A lysine on a helix of the phosphinothricin acetyltransferase YwnH marks the site examined here, where an antibody Fv is modelled against the enzyme's helices and adjoining loops. Every verdict on binding comes from a calculation on a modelled interface, so neither structures nor outcomes are measured.

Target sequence: MSESESGKSSQFSVRHSLPSDAAQLNHLYAQTQLYSDTLQLPLPTLARWEERLADTSPSLFSYVACDGERIVGQITLRIEPNLRRRHVASFGMGVDASYHGQGVGSLLLKTITDLCDNWINVRRIELTVFVDNKAALALYQKFGFEIEGTSPCFAVRDGKFVDVHHMGRVTPGAV

Starting Fv: VH: QVQLVQSGAEVKKPGASVKVSCKAFGYTSTNDVNHWVRQAPGQGLEWVGWINFKNGDTNYAQKFQGRVTMTRDTSISTAYMELSRLRSDDTAVYYCARDIDDSTGDIIWGQGTMVTVSS VL: DIQMTQSPSSVSASVGDRVTIACRASESIYRFLNWYQQRPGKAPQLLIYAAKLLESGVPSRFSGSGSGTDFTLTINSLQPEDFATYYCQQDLTNKWTFGGGTKLEIK

The two are predicted to dock like this:
Amino acid sequence: MSESESGKSSQFSVRHSLPSDAAQLNHLYAQTQLYSDTLQLPLPTLARWEERLADTSPSLFSYVACDGERIVGQITLRIEPNLRRRHVASFGMGVDASYHGQGVGSLLLKTITDLCDNWINVRRIELTVFVDNKAALALYQKFGFEIEGTSPCFAVRDGKFVDVHHMGRVTPGAV
Amino acid sequence: QVQLVQSGAEVKKPGASVKVSCKAFGYTSTNDVNHWVRQAPGQGLEWVGWINFKNGDTNYAQKFQGRVTMTRDTSISTAYMELSRLRSDDTAVYYCARDIDDSTGDIIWGQGTMVTVSS
Amino acid sequence: DIQMTQSPSSVSASVGDRVTIACRASESIYRFLNWYQQRPGKAPQLLIYAAKLLESGVPSRFSGSGSGTDFTLTINSLQPEDFATYYCQQDLTNKWTFGGGTKLEIK
Repeated sequence: MSESESGKSSQFSVRHSLPSDAAQLNHLYAQTQLYSDTLQLPLPTLARWEERLADTSPSLFSYVACDGERIVGQITLRIEPNLRRRHVASFGMGVDASYHGQGVGSLLLKTITDLCDNWINVRRIELTVFVDNKAALALYQKFGFEIEGTSPCFAVRDGKFVDVHHMGRVTPGAV
Repeated sequence: QVQLVQSGAEVKKPGASVKVSCKAFGYTSTNDVNHWVRQAPGQGLEWVGWINFKNGDTNYAQKFQGRVTMTRDTSISTAYMELSRLRSDDTAVYYCARDIDDSTGDIIWGQGTMVTVSS
Repeated sequence: DIQMTQSPSSVSASVGDRVTIACRASESIYRFLNWYQQRPGKAPQLLIYAAKLLESGVPSRFSGSGSGTDFTLTINSLQPEDFATYYCQQDLTNKWTFGGGTKLEIK
């Protein structure tokens, strides 16, 4: 009998991060592809991840995607602190390079978009993505993000400037 | 440029098995999922399952559970689909397809393999 | 599983006409919607991904729209090579599902 065929069984699960996840997240973001495609620095320190995961701010939502006990993806959503922008959030996301194309990024994005749309009244989500990160760009566009602008020379990566797209998603049905 | 090339047409009798191959040419991205889709004559497209080319994980449509086995050989960049206990309604063109570089909309398809099941 | 309902099942049109094809998902698929063109005896060819983005090399007379559950493929100023069967497909999950197809025939 195959229960995975009759129901929505998933290889991956999502949970809120724990301080004990620091070692795995440090390892995850030590991958060249992950720090090169984000604003993270190479050779991250465990202490930095321990500090991030200990942050209990109610404006931060930190989730991990797991294959069993292995963390294969991470997303952090931050609600804007400015009182006139409390309906706005931003996020950073990373997925294990060996798990690309398996729906981990989609699962994490479903998690935060459901949270934003249905539970915490976030009506706009913003992000930046490097212009050459075609996979992330396409994934975000599939979730309703639109390119709103492009900034040249936004960051340095391996000694060269890289441009970013600024993207925004307004909750479907919002005014 | 990535291209998927499939094995040639097969004619089989009911009760037999068939194994279709799909070889990838060119550089592939970190997205390693190879899908199999079939199309009976005059009919629409029907998803059979997928195999993760890197780690060998599979997922099959319920209709094919117990009859389909997907494998791969990473040394020759080839995915396989084997369908057993063939019936006449398994007559179809079998396609492989891949999303080839996480650049998202670039799903490519093999040319198709006609499998005919007749007595 | 996510069911995809495509309509109409066939349409007759002339060169130069504008044609629209609808696709509905049984639950929200955001913009995880692809459109394919299939000529007889050939594999499906991707036209549009992410509901509205044209695949490289696809003429601008093709366009897609929609998000959530309701999607449309539009072909402006039909050309002789556009007479084919069109399929929508969701890829929100790796468990792909397809619409039933729309056969576009020359009038």

Numbering runs sequentially along each chain rather than by an antibody scheme. Binder residues are marked heavy or light, and all others belong to the target. At the start, the light chain surrounds the lysine, K142, while the heavy chain reaches K134 and the loop at G101 and Q102. Each trial makes one change to the incumbent, the best design so far, and is compared with it.

Trial 1 makes light R31→S in CDR-L1, where the arginine packs against K142 and G144, forms a salt bridge with E146 and shares a backbone hydrogen bond with K142. The variant is predicted to bind much more weakly. It has no reliable pose, plausibly because serine lacks the reach and charge to pair with E146.

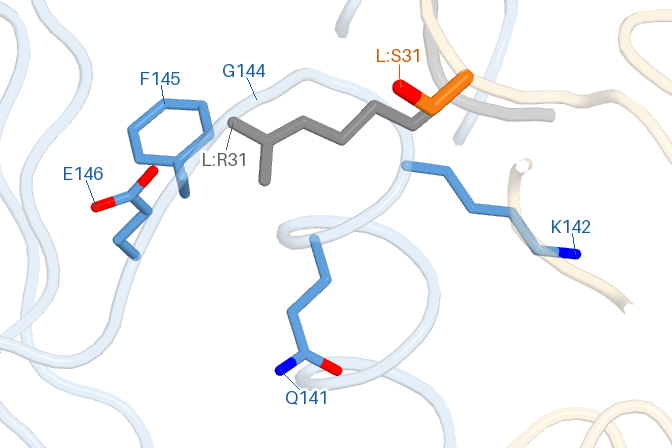
Light R31→S near K142, G144 and E146, with the old side chain gray, the new one orange and target residues blue. Dashes in these pictures mark polar contacts in a single prediction; the text goes by what most predictions agree on, which may be fewer bonds.

Trial 2, light Y30→V, replaces the neighbouring ring that lies against K110 and F143. It comes out far behind in the prediction. The Fv cannot be placed with confidence, and a short, branched valine probably cannot cover the lysine's aliphatic stem and the phenyl ring as tyrosine does.

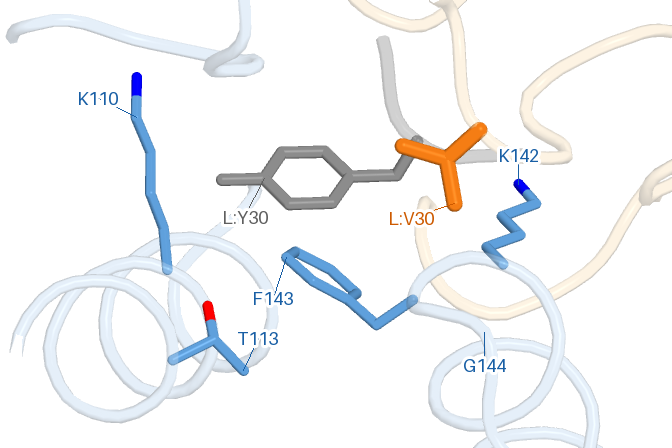
Light Y30→V beside K110, T113 and F143.

Trial 3 tests heavy S103→G in CDR-H3, where serine rests on K134. The change is predicted to be advantageous and enters the incumbent. Glycine only grazes K134, A135 and A138, the pose shifts, and heavy N31 leaves G101. These contacts do not explain the gain, although added backbone freedom may contribute.

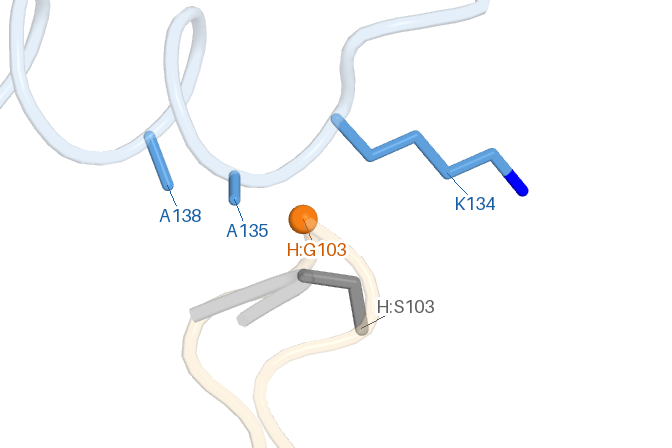
Heavy S103→G with K134, A135 and A138.

In trial 4, light A50→L enlarges a CDR-L2 residue that now just brushes K142. The result is a much poorer predicted binder. No dependable pose emerges, which suggests too little room for leucine beside the lysine.

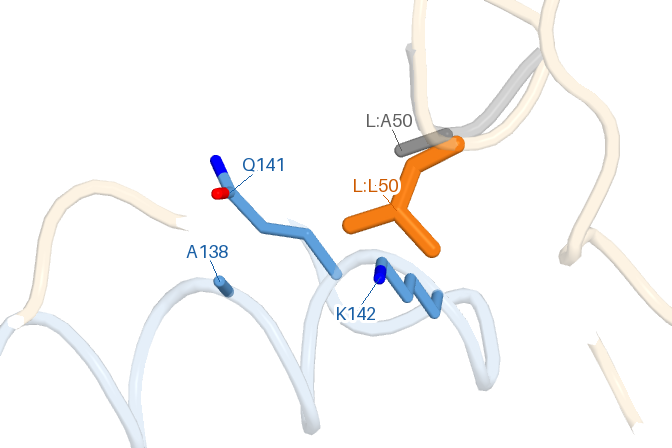
Light A50→L, laid onto the earlier pose, near A138, Q141 and K142.

Trial 5 makes light K95→T at a CDR-L3 position with no stable target contact. The variant is predicted to bind much more tightly and becomes the incumbent. Threonine makes no lasting contact either, but heavy V33 now packs against G101, and heavy N52 gains hydrogen bonds to Q102 and the S98 backbone. The effect appears indirect, perhaps because removing a long, charged side chain lets the neighbouring loops settle.

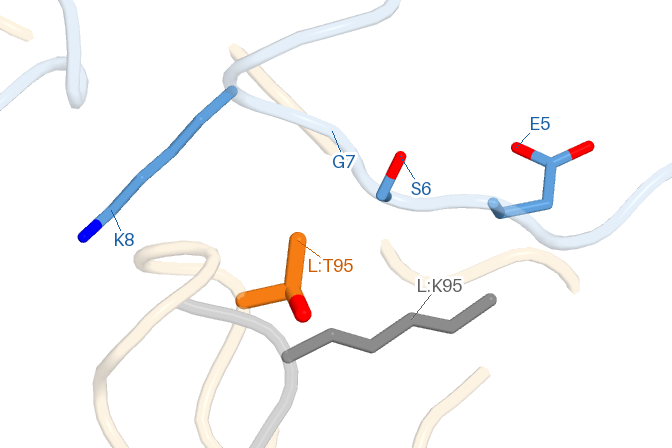
Light K95→T with target residues E5 to K8.

Trial 6, heavy D57→L, removes a CDR-H2 aspartate that hydrogen-bonds to Q11 and Q102 but sits near the like charge of D67. It is predicted to be severely damaging. Leucine meets K8, S10 and Y99 in a shifted pose, heavy D101 leaves A135, and the bonds from heavy N52 to S98 and light N94 to G101 disappear. The aspartate's hydrogen bonds seem to outweigh any repulsion.

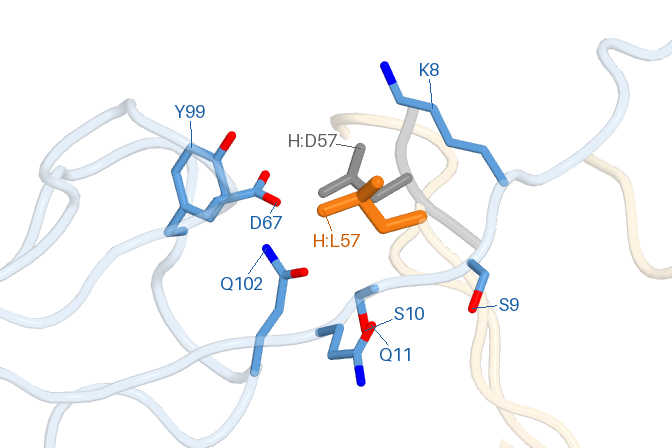
Heavy D57→L among Q11, D67, Y99 and Q102.

In trial 7, heavy G103→L adds a side chain where glycine skims K134. This design falls far behind in the prediction. Leucine also hardly reaches K134, and light N94 loses its bond to G101. The added hydrophobic bulk apparently finds nothing to bury itself against.

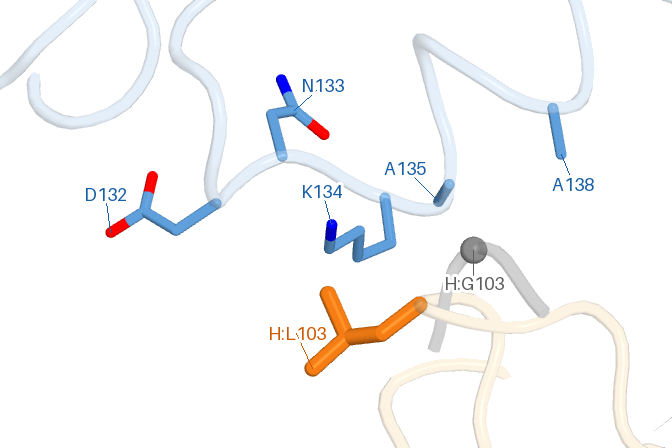
Heavy G103→L near D132, K134 and A135.

Trial 8 tests heavy W50→H in CDR-H2, where the indole lies against Q102. Binding is predicted to be much weaker. Histidine holds no steady contact, heavy N52 loses its bonds to S98 and Q102, and heavy N55 loses its bond to Q102. The large ring probably positions the glutamine for this network.

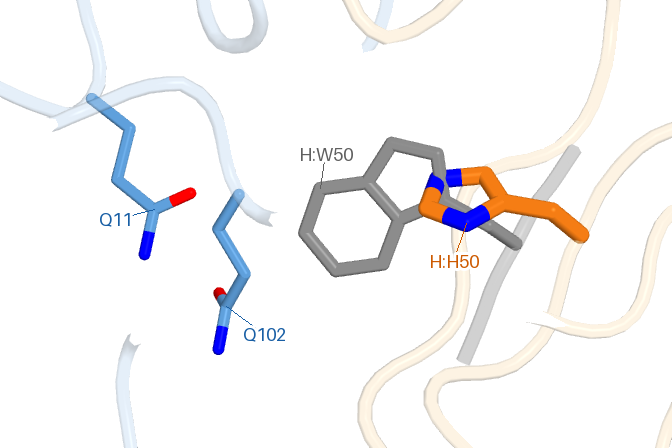
Heavy W50→H with Q11 and Q102.

Trial 9, light L92→K, alters a CDR-L3 leucine in glancing contact with S106 and K110. The variant is a far poorer predicted binder. Its placement is uncertain, and repulsion between the new lysine and K110 is a possible cause.

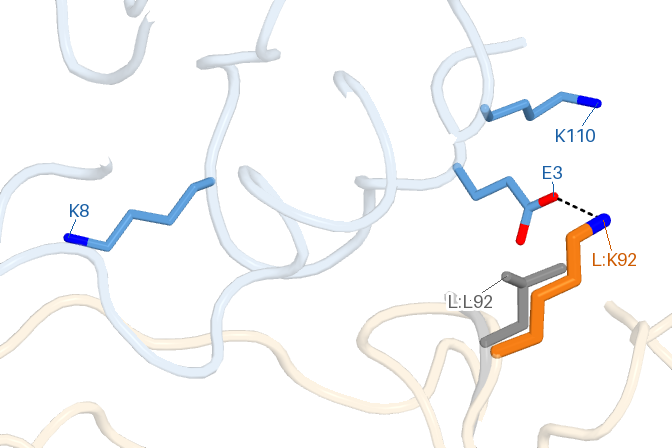
Light L92→K with E3, K8 and K110.

Trial 10 makes heavy V33→Y in CDR-H1, where valine sits against G101. The change is predicted to be highly damaging. Tyrosine covers both G101 and Q102, but the pose moves, heavy W50 and heavy N52 stop packing against Q102, and the latter loses its bond to S98. The ring seems to gain its contact by displacing its neighbours.

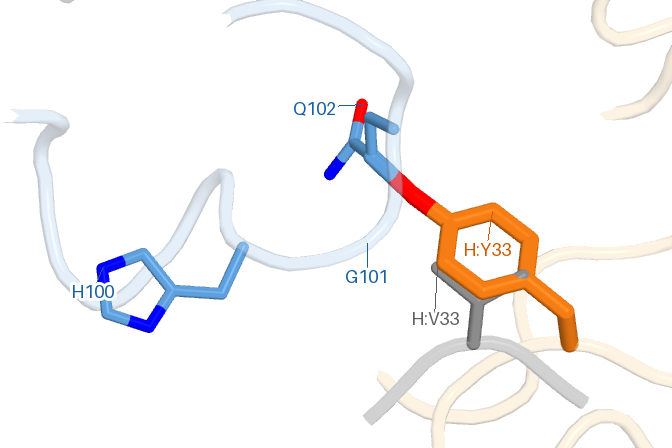
Heavy V33→Y beside H100, G101 and Q102.

In trial 11, light F32→W enlarges the CDR-L1 ring nestled against L139, K142 and F143. The Fv is predicted to bind far more weakly. No trustworthy pose results, as might be expected if the space fits a phenyl ring but not an indole.

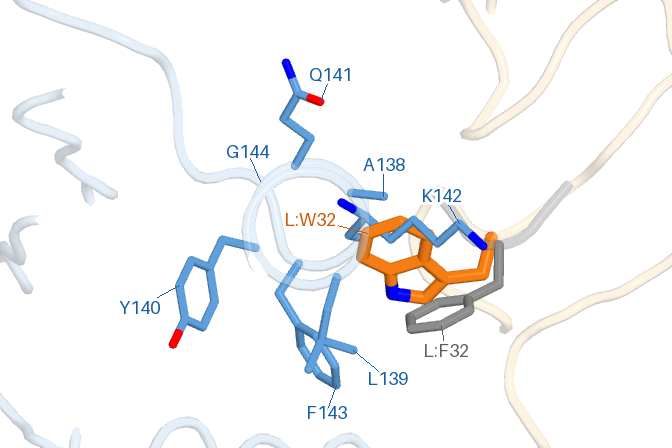
Light F32→W, laid onto the earlier pose, with L139, K142 and F143.

Trial 12, heavy G103→K, returns to the glycine at the edge of K134. The change is predicted to be tolerated, with no clear gain, so the incumbent stands. Lysine grazes D132 and K134, and light Y49 gains contact with A138, while heavy D101 leaves A135 and light N94 loses its bond to G101. Size alone therefore cannot explain the leucine result, and a flexible, charged side chain may simply suit this lightly engaged position better.

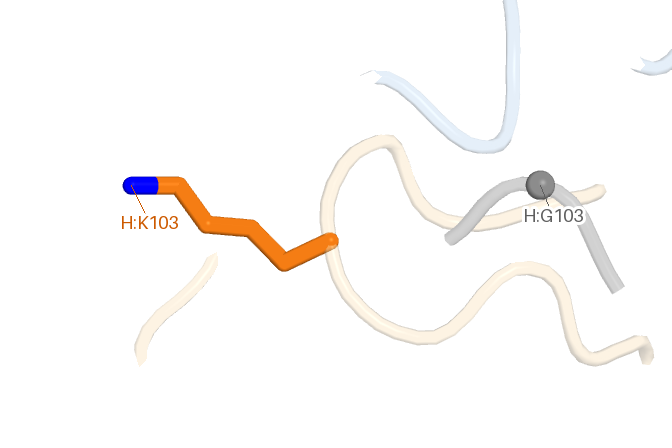
Heavy G103→K, with the old binder laid onto the new pose and no target residue close enough to draw.

Trial 13 tests heavy V33→T, exchanging one methyl group of the valine on G101 for a hydroxyl. It comes out far behind in the prediction. Threonine scarcely meets G101, the pose shifts, heavy W50 leaves Q102, and heavy N52 loses its bonds to S98 and Q102. Together with the tyrosine result, this points to a need for a side chain both compact and nonpolar.

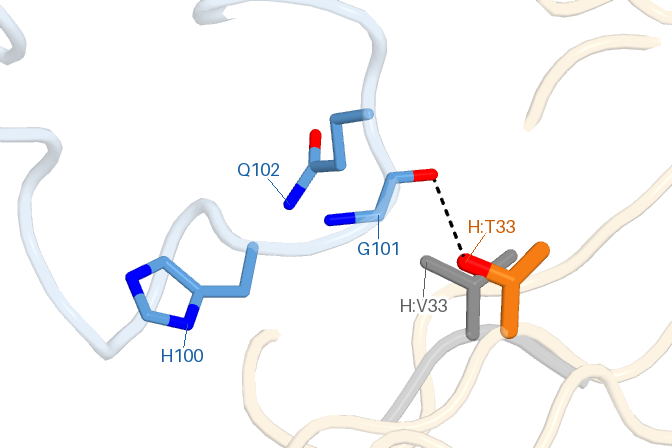
Heavy V33→T beside H100, G101 and Q102.

In trial 14, light R31→W replaces the arginine that lies along K142 and G144 and pairs with E146. The outcome is a much poorer predicted binder. As with serine, no credible pose is found, suggesting that bulk cannot substitute for arginine's flexible reach and positive charge.

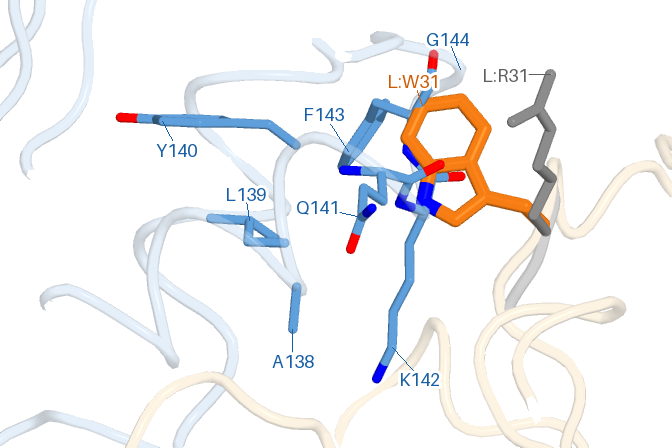
Light R31→W, laid onto the earlier pose, near Q141, K142 and G144.

Trial 15 makes light T93→F at a CDR-L3 threonine with no persistent target contact. The variant comes out ahead in the prediction and becomes the incumbent. Phenylalanine packs against S106, L107 and K110, probably burying a previously underused patch of helix. As the pose adjusts, light R31 bonds to the Q141 backbone, heavy D102 replaces heavy D101 on A135, and light D91 loses its salt bridge with K142.

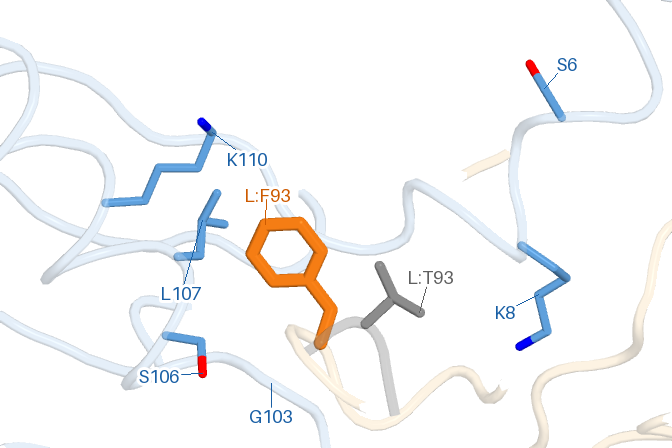
Light T93→F with G103, S106, L107 and K110.

Trial 16, light N94→P, replaces the adjacent asparagine, which rests on G101 and hydrogen-bonds to its backbone. This Fv is predicted to bind much more weakly. Proline touches S9 instead, and in the shifted pose heavy V33, heavy W50 and heavy N52 lose contacts with G101, Q102 and S98, respectively. Salt bridges from light K52 to E146 and light D91 to K142 return, as does light L53 packing on Q141, without compensating. Proline cannot donate a hydrogen bond and may also distort the loop.

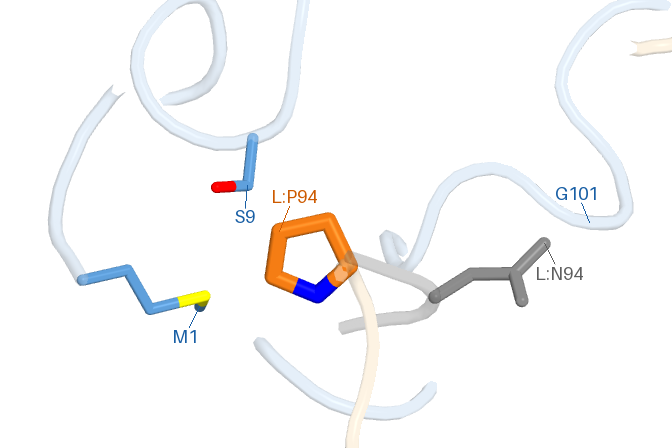
Light N94→P with M1, S9 and G101.

Trial 17 tests light F93→N, removing the ring from S106, L107 and K110. The variant comes out behind in the prediction. Asparagine only brushes Q102, G103, S106 and L107, and the bonds from light R31 to Q141 and light L92 to S106 are lost. Light K52, light L53 and light D91 again recover their contacts, so the aromatic packing appears to be worth more than these.

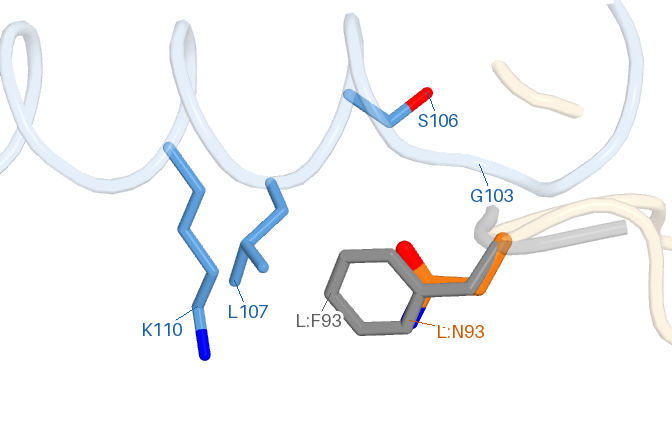
Light F93→N with G103, S106, L107 and K110.

The best design overall is that of trial 15, which carries heavy S103→G, light K95→T and light T93→F. It is predicted to bind much more tightly than the start, and its interface is modelled with confidence.

Final Fv: VH: QVQLVQSGAEVKKPGASVKVSCKAFGYTSTNDVNHWVRQAPGQGLEWVGWINFKNGDTNYAQKFQGRVTMTRDTSISTAYMELSRLRSDDTAVYYCARDIDDGTGDIIWGQGTMVTVSS VL: DIQMTQSPSSVSASVGDRVTIACRASESIYRFLNWYQQRPGKAPQLLIYAAKLLESGVPSRFSGSGSGTDFTLTINSLQPEDFATYYCQQDLFNTWTFGGGTKLEIK

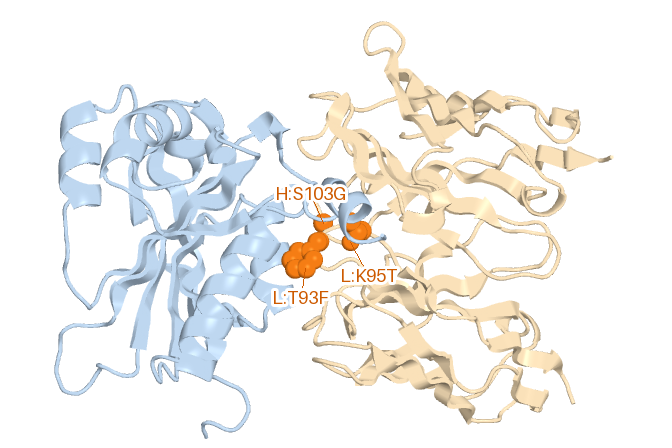
The final complex, with the target pale blue, the binder pale orange and side chains that differ from the start as orange spheres.

The predictions favor a binder that holds three neighbouring patches together. Around K142, they favor arginine at light 31 to reach E146, tyrosine at light 30 and phenylalanine at light 32 against F143, and a small residue at light 50. On the helix from S106 to K110, they favor an aromatic ring at light 93 and leucine over lysine at light 92. Around G101 and Q102, they favor compact, nonpolar valine at heavy 33 and tryptophan at heavy 50, with hydrogen bonds from heavy N52, heavy N55, heavy D57 and light N94. Outside these patches, threonine fares better than lysine at light 95, and glycine or lysine better than leucine at heavy 103. The predictions argue against enlarging residues that already fit closely, placing proline at light 94, or giving up the hydrogen bonds around Q102 for new packing or salt bridges elsewhere.